A binder at this site had to cover aromatic and aliphatic side chains while accommodating the acidic and basic groups that lay right beside them. The target was a GyrI-like small molecule binding domain-containing protein from Bacillales, and the binder was a helical miniprotein of 92 residues.

Target sequence: MEIVIETILNIEGNRGLRRGTFHVLDREFKKNPTFTAAVTAYEWIQSQIRESGFRQTVIEKVTWNENNDITEDVKQIRPIIKDDLPF

Starting binder sequence: SKEEFERMKNSPAFKRFLERQKARNPEAGEVMEALAQAPSLEEVEELSEQFDQIIEAARQQATTEEARQELLQMQVDFLVLLQKVYRAALDQ

This is the structural model for those sequences.
């Protein structure tokens, strides 16, 4: 199935809204829609940070399908920084 | 892309990642390794079910918040890998 993720990131004082459509596994989404959406959004936010050159980034707001606010869920995805991840 | 996935799974960083997962939980690490071997969509679903059972068993034995946070990180890492495998399989 597909979900729409919207992010509002503040990258060194510059706020940007981005919207993306993502394929997610139906089975995973049905088991835990919040967790599945939050991990998907987290992965995308990491790619945005990487594209910016690892600039200081504040996560201001994250939603899936417009009305499902997962901002705090996304912030909890990797509260302990782990180096040496291949992804 | 499928090419990026193949490069990632053959990388030294991914090999070290798998070794760390196996050290934390051998059964979970084996499931992650099997997931990286380009399974069918049916096998992807079976591996996801196996992973869920393994993590639930480990969660019932977790006695500290640190242990629970480690299990959460394994779940995140598994779901990221699962989505990369799924998207690579969709790349037609």
């Amino acid at each position: 199935m597909e979900i729409v993720i919207e992010t509002i990131l503040n990258i060194e004082g510059n706020r940007g809204l981005r919207r993306g459509t993502f394929h997610v596994l139906d089975r995973e989404f049905k088991k835990n829609p919040t967790f599945t959406a939050a991990v998907t959004a987290y992965e995308w936010i990491q790619s945005q940070i990487r594209e910016s050159g690892f600039r200081q980034t504040v996560i201001e707001k994250v939603t899936w399908n417009e009305n499902n606010d997962i901002t705090e869920d996304v912030k909890q995805i990797r509260p302990i920084i782990k180096d040496d991840l291949p992804f | 892309s499928k090419e990026e996935f193949e490069r990632m799974k053959n990388s030294p960083a991914f090999k070290r990642f798998l070794e760390r997962q196996k050290a934390r939980n051998p059964e979970a690490g084996e499931v992650m390794e099997a997931l990286a071997q380009a399974p069918s969509l049916e096998e992807v679903e079976e591996l996801s079910e196996q992973f869920d059972q393994i993590i639930e068993a480990a969660r019932q034995q977790a006695t500290t918040e640190e242990a629970r946070q480690e299990l959460l990180q394994m779940q995140v890492d598994f779901l990221v890998l699962l989505q990369k495998v799924y998207r690579a399989a969709l790349d037609q």

All structures and binding outcomes here were computational predictions, and none was measured.

At the start, binder helix 5 ran across target L25, F35, V39 and I77. Helix 4 faced target E28 and K31, while helices 1 and 2 met the target's tail, D84 to F87. Each mutant was made from and compared with the baseline, meaning the best design up to that point.

## Mutant 1: V76→F

V76→F, in binder helix 5, was predicted to be damaging. Valine had rested against target F35 and I77. Phenylalanine kept I77 and reached target V39 and Y42, but left F35. The new contacts apparently did not repay the cost of fitting a large ring here, and valine stayed.

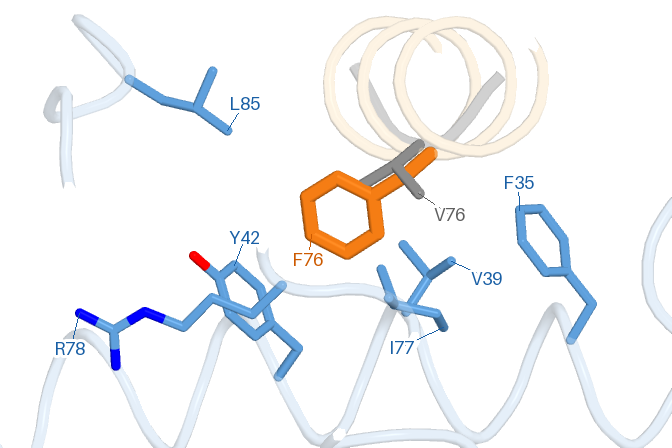
V76→F is shown with target F35, V39, Y42 and I77, with the old side chain gray, the new one orange and target residues blue. Throughout, dashed lines are the polar contacts of just the one model drawn; only those that persist from model to model count as bonds in the text.

## Mutant 2: R16→E

The charge reversal R16→E in helix 2 was predicted to be tolerated, leaving the baseline unchanged. Arginine's salt bridge to target D84 disappeared, and glutamate found no lasting partner. Either the bridge contributed little, or new packing elsewhere against target L85 and F87 compensated.

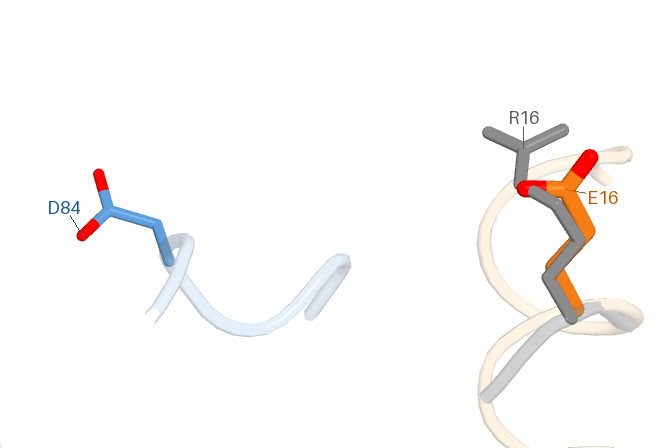
R16→E is shown beside target D84.

## Mutant 3: L79→Y

In helix 5, L79→Y was predicted to be tolerated but no improvement, so it was not kept. Leucine had touched target E28, F35 and V39. Tyrosine gave up F35, added target L25 and T36, and hydrogen-bonded to the L25 backbone. Losses nearby may have cancelled those gains: binder Q83 lost its hydrogen bond to target T40, and binder K84 and R87 their salt bridges to target E43.

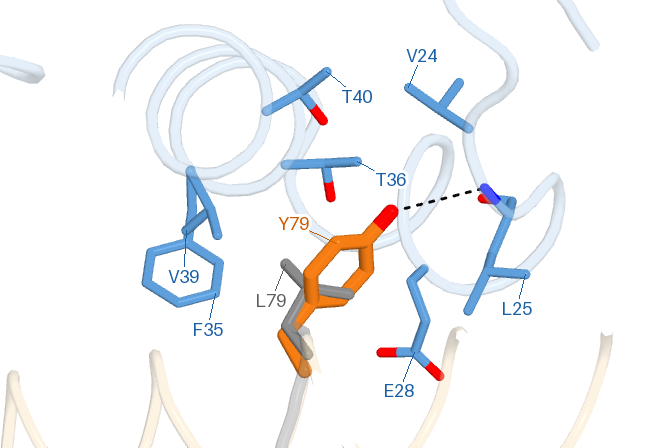
L79→Y is shown among target L25, E28, F35, T36 and V39.

## Mutant 4: F14→Y/V76→L/V80→K

The combination F14→Y/V76→L/V80→K was predicted to be severely damaging and was discarded. In the baseline, F14 of helix 2 touched target P86, while V76 and V80 of helix 5 covered target F35, I77 and F87. The mutant could not be placed reliably on the target, so its contacts were unknown. Burying lysine's charge was a plausible cause, but no replacement could be singled out.

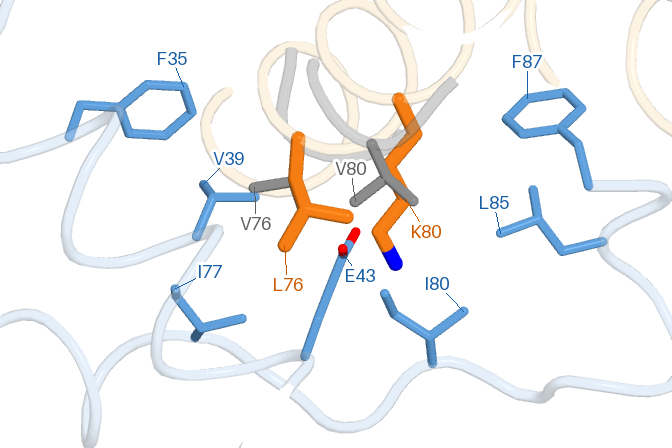
V76→L/V80→K is shown with target F35, V39, E43, I77 and F87.

## Mutant 5: Q83→S

Shortening a helix 5 side chain with Q83→S was predicted to be damaging. Glutamine had hydrogen-bonded to target T40, whereas serine only grazed target E43. Serine was probably too short to keep that bond and offered little in exchange. The salt bridge from binder R16 to target D84 also disappeared. Glutamine remained.

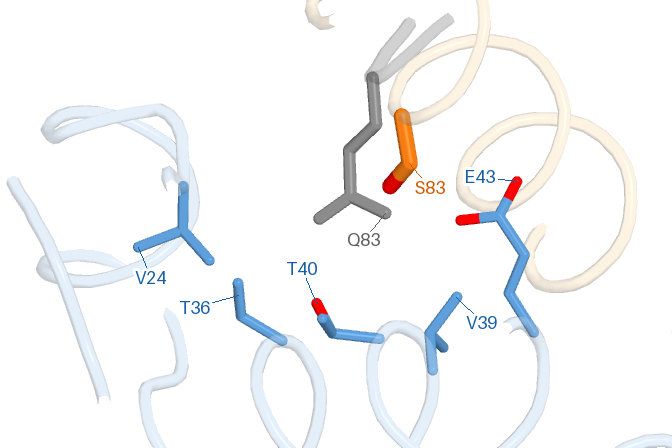
Q83→S is shown near target T40 and E43.

## Mutant 6: S48→D

S48→D, in helix 4, was predicted to be advantageous and entered the baseline. Serine's hydrogen bond to target E28 gave way to a salt bridge between aspartate and target R27. Aspartate also lay against E28, bringing like charges together, but attraction to the neighbouring arginine seemingly outweighed the repulsion. Elsewhere, binder V80 gained contact with target E43.

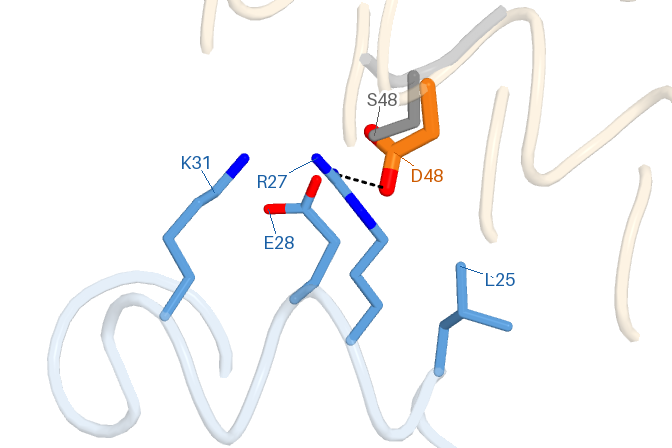
S48→D is shown with target L25, R27, E28 and K31.

## Mutant 7: V76→W

On the new baseline, V76→W was predicted to be damaging and was dropped. Valine in helix 5 now touched target F35, V39, Y42 and I77, and tryptophan kept all but F35. Its much larger side chain thus reached no new partner, suggesting a poorer fit to this hydrophobic patch.

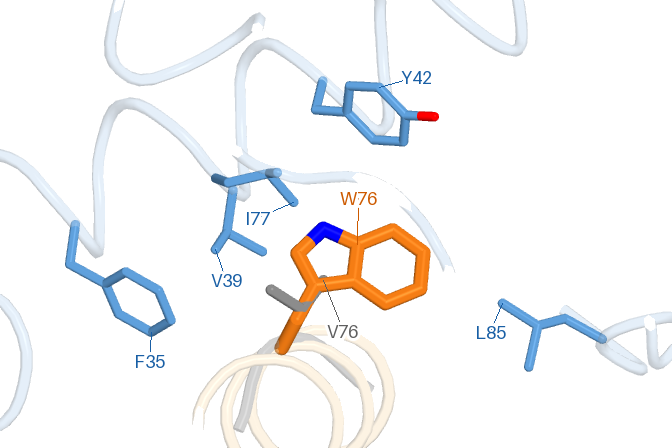
V76→W is shown among target F35, V39, Y42 and I77.

## Mutant 8: V76→F

With binder D48 present, V76→F was predicted to be tolerated, though it was not adopted. The ring again lost target F35, but this time reached target I81, while binder M8, F14 and L81 gained contact with target F87. These additions may have offset the loss. The same replacement could evidently fare differently on different baselines.

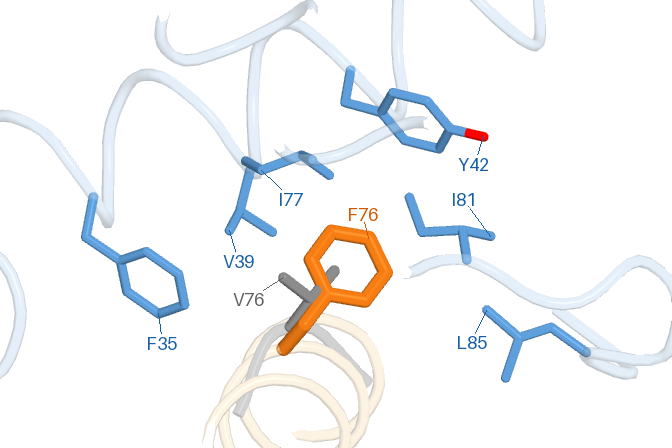
V76→F is shown with target F35, V39, Y42, I77 and I81.

## Mutant 9: L81→M

Predicted binding hardly moved with L81→M, a tolerated replacement in helix 5. Leucine had only brushed target F87, and the longer, more flexible methionine settled against it. Closer contact brought no evident benefit, so leucine stayed.

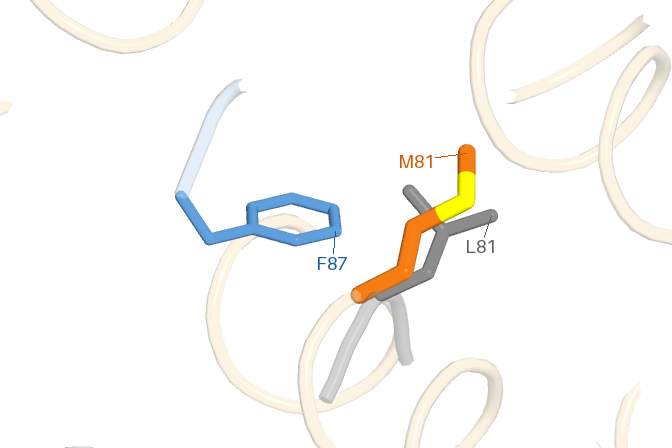
L81→M is shown beside target F87.

## Mutant 10: L72→F

The helix 5 replacement L72→F was predicted to be advantageous and was carried forward with D48. Leucine had scarcely reached target F35 and Q76, whereas phenylalanine packed against target F35 and I77. The broad ring probably filled space that leucine had left open, burying enough nonpolar surface to outweigh the lost contact between binder V76 and target V39.

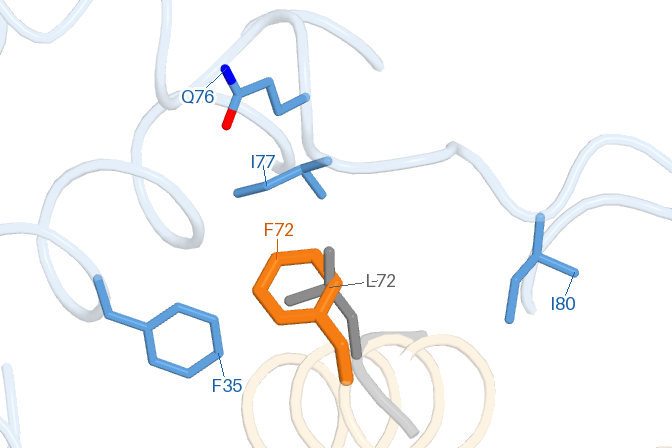
L72→F is shown with target F35, Q76 and I77.

## Mutant 11: M8→L

In helix 1, M8→L was predicted to be tolerated, with no gain to carry forward. Leucine lay against target P86 and F87 just as methionine had, consistent with an even exchange between nonpolar side chains of similar size.

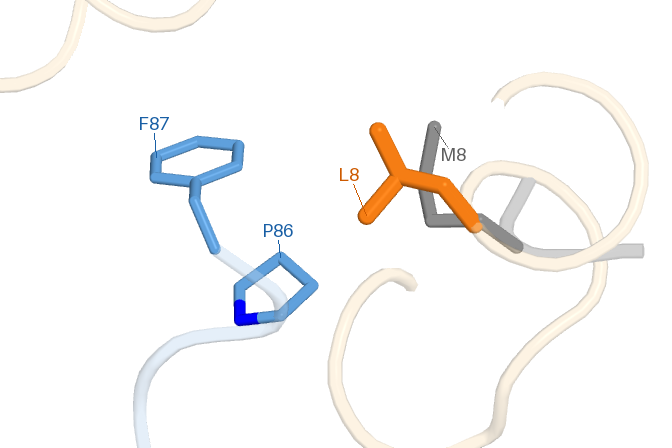
M8→L is shown next to target P86 and F87.

## Mutant 12: D52→W

D52→W, in helix 4, was predicted to be damaging. Aspartate had formed salt bridges with target R27 and K31, despite lying near target E28. Tryptophan exchanged these for a hydrogen bond to E28, and binder Q83 lost its bond to target T40. Although binder D48 picked up a bridge to K31, the basic residues seemed better served with aspartate at position 52, which stayed.

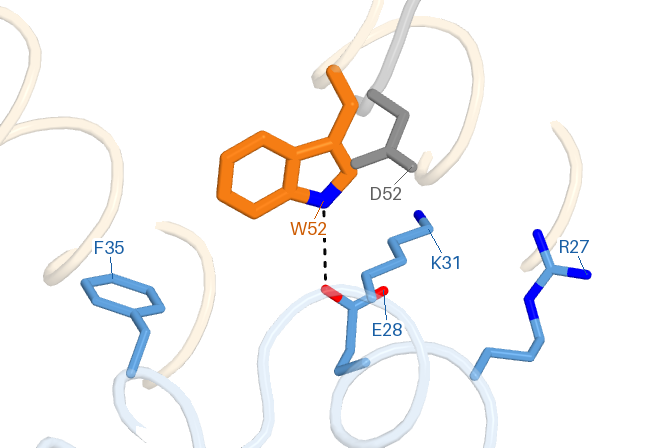
D52→W is shown with target R27, E28 and K31.

## Mutant 13: A13→W

A13→W added considerable bulk to helix 2 and was predicted to be tolerated, without improving on the baseline. Alanine had touched only target P86. Tryptophan spread over target D84, L85 and P86 and hydrogen-bonded to the target backbone at D83 and D84. However, binder F14 and F17 lost contact with P86, and F17 with target F87, so the ring may merely have displaced its neighbours' interactions.

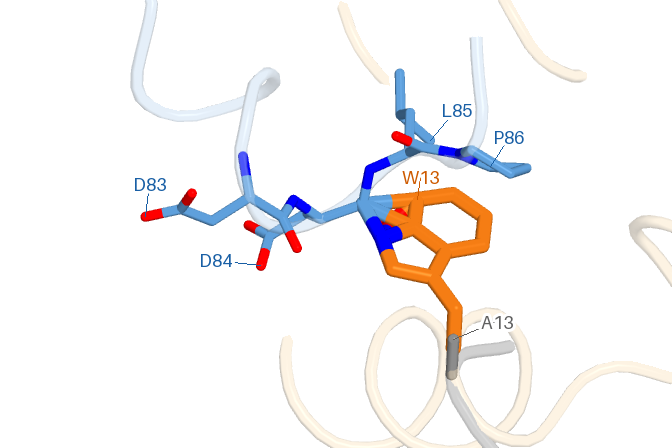
A13→W is shown along target D83, D84, L85 and P86.

## Mutant 14: M8→E

Placing a charge in helix 1 through M8→E was predicted to be tolerated, and the baseline stood. Glutamate kept methionine's contact with target F87 but not P86, and binder F17 also lost F87. Together with the leucine mutant, this suggested that position 8 was undemanding.

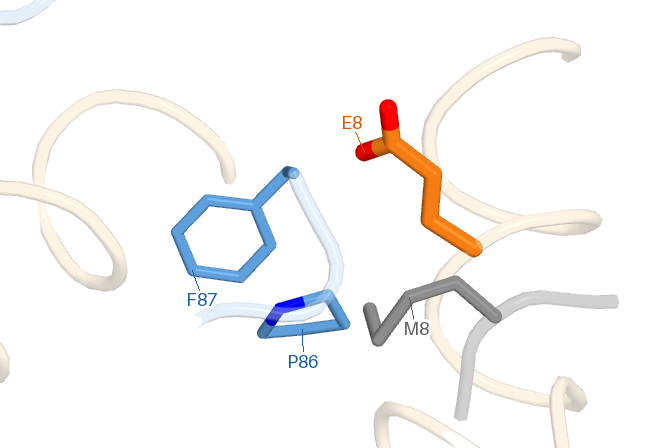
M8→E is shown with target P86 and F87.

## Mutant 15: D48→W/D77→M/Q83→Y

Spanning helices 4 and 5, D48→W/D77→M/Q83→Y was predicted to be tolerated, with no net benefit, and was not retained. Tryptophan lay against target R27 and E28. The salt bridges from binder positions 48 and 52 to R27 were lost, although binder E45 formed one instead. Methionine packed against target L85, which aspartate had only skimmed.

Tyrosine replaced glutamine's hydrogen bonds to target T40 and E43 with bonds to target E28 and the L25 backbone, and also touched target V24 and T36. Added packing may have balanced lost polar interactions, but the individual effects could not be separated.

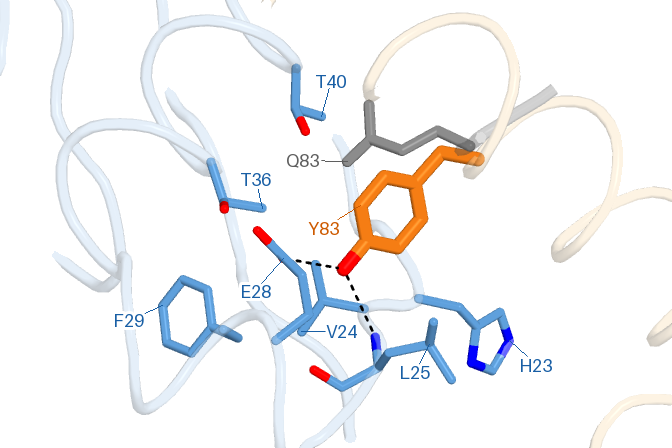
Q83→Y is shown among target V24, L25, E28, T36 and T40.

## Mutant 16: S11→I

In a binder loop, S11→I was predicted to be tolerated and essentially neutral. Isoleucine rested on target P86, which serine had hardly reached. Extra nonpolar contact with the tail again seemed to count for little, and serine remained.

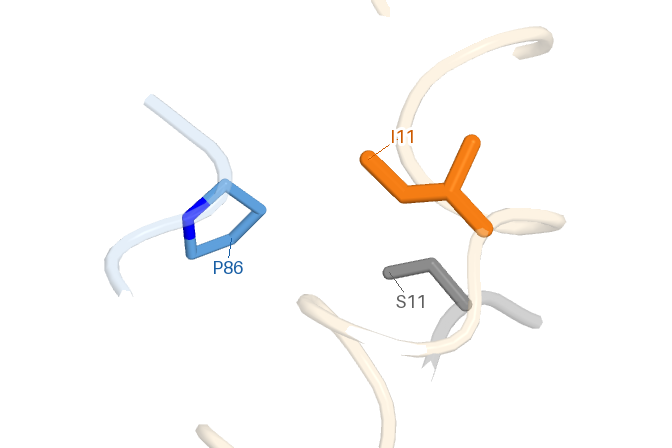
S11→I is shown beside target P86.

## Mutant 17: Q73→D/V80→L/Q83→N

Together, the helix 5 replacements Q73→D/V80→L/Q83→N were predicted to be advantageous, and all were kept. At position 73, packing against target R78 gave way to a backbone hydrogen bond with that residue. Leucine retained valine's contacts with target E43 and F87 and extended to target V39 and Y42. Asparagine preserved the hydrogen bond to target T40, though not the one to E43, and binder L79 gained target T36. Fuller hydrophobic packing with the T40 bond intact was a reasonable explanation, but none of these replacements was tested alone.

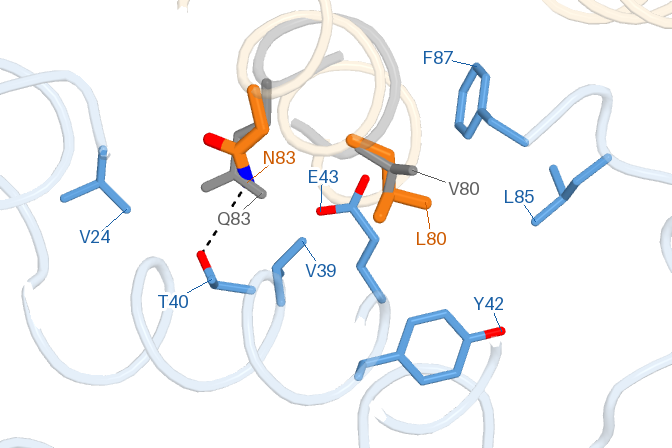
V80→L/Q83→N is shown with target V39, T40, Y42, E43 and F87.

## The resulting design

The best design overall carried S48→D/L72→F/Q73→D/V80→L/Q83→N. It was predicted to bind far better than the starting design, and its interface was modelled with confidence.

Final binder sequence: SKEEFERMKNSPAFKRFLERQKARNPEAGEVMEALAQAPSLEEVEELDEQFDQIIEAARQQATTEEARQELFDMQVDFLLLLNKVYRAALDQ

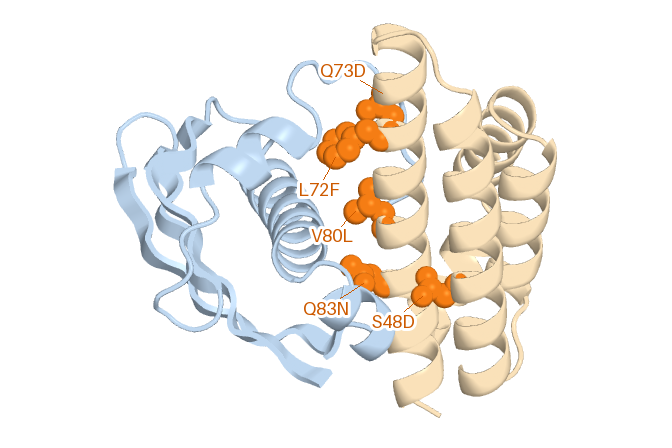
The whole final complex is shown with the target pale blue, the binder pale orange and the side chains that differ from the start as orange spheres.

## What the predictions favored

The predictions favored a hydrophobic face on binder helix 5, sized to fit target F35, V39, Y42 and I77. That meant phenylalanine at 72, compact valine at 76, and leucines at 79 and 80, with L80 supported only as part of a combination. Polar contacts bordered this face: an amide at binder 83 reached target T40, binder K84 and R87 paired with target E43, and binder D73 and D77 met target R78.

On helix 4, aspartates at 48 and 52 were favored opposite the basic patch of target R27 and K31, despite nearby E28. Helices 1 and 2 covered the target's tail, notably through F14 and F17, while binder positions 8, 11, 13 and 16 accepted the replacements tried without predicted gain.

The predictions argued against tryptophan at binder 52, serine at 83, aromatic rings at 76, which were neutral at best, and the combination that put lysine at 80. Added bulk often just exchanged one contact for another. The favored design filled available space on the target's hydrophobic patch while keeping complementary charges and hydrogen bonds around it.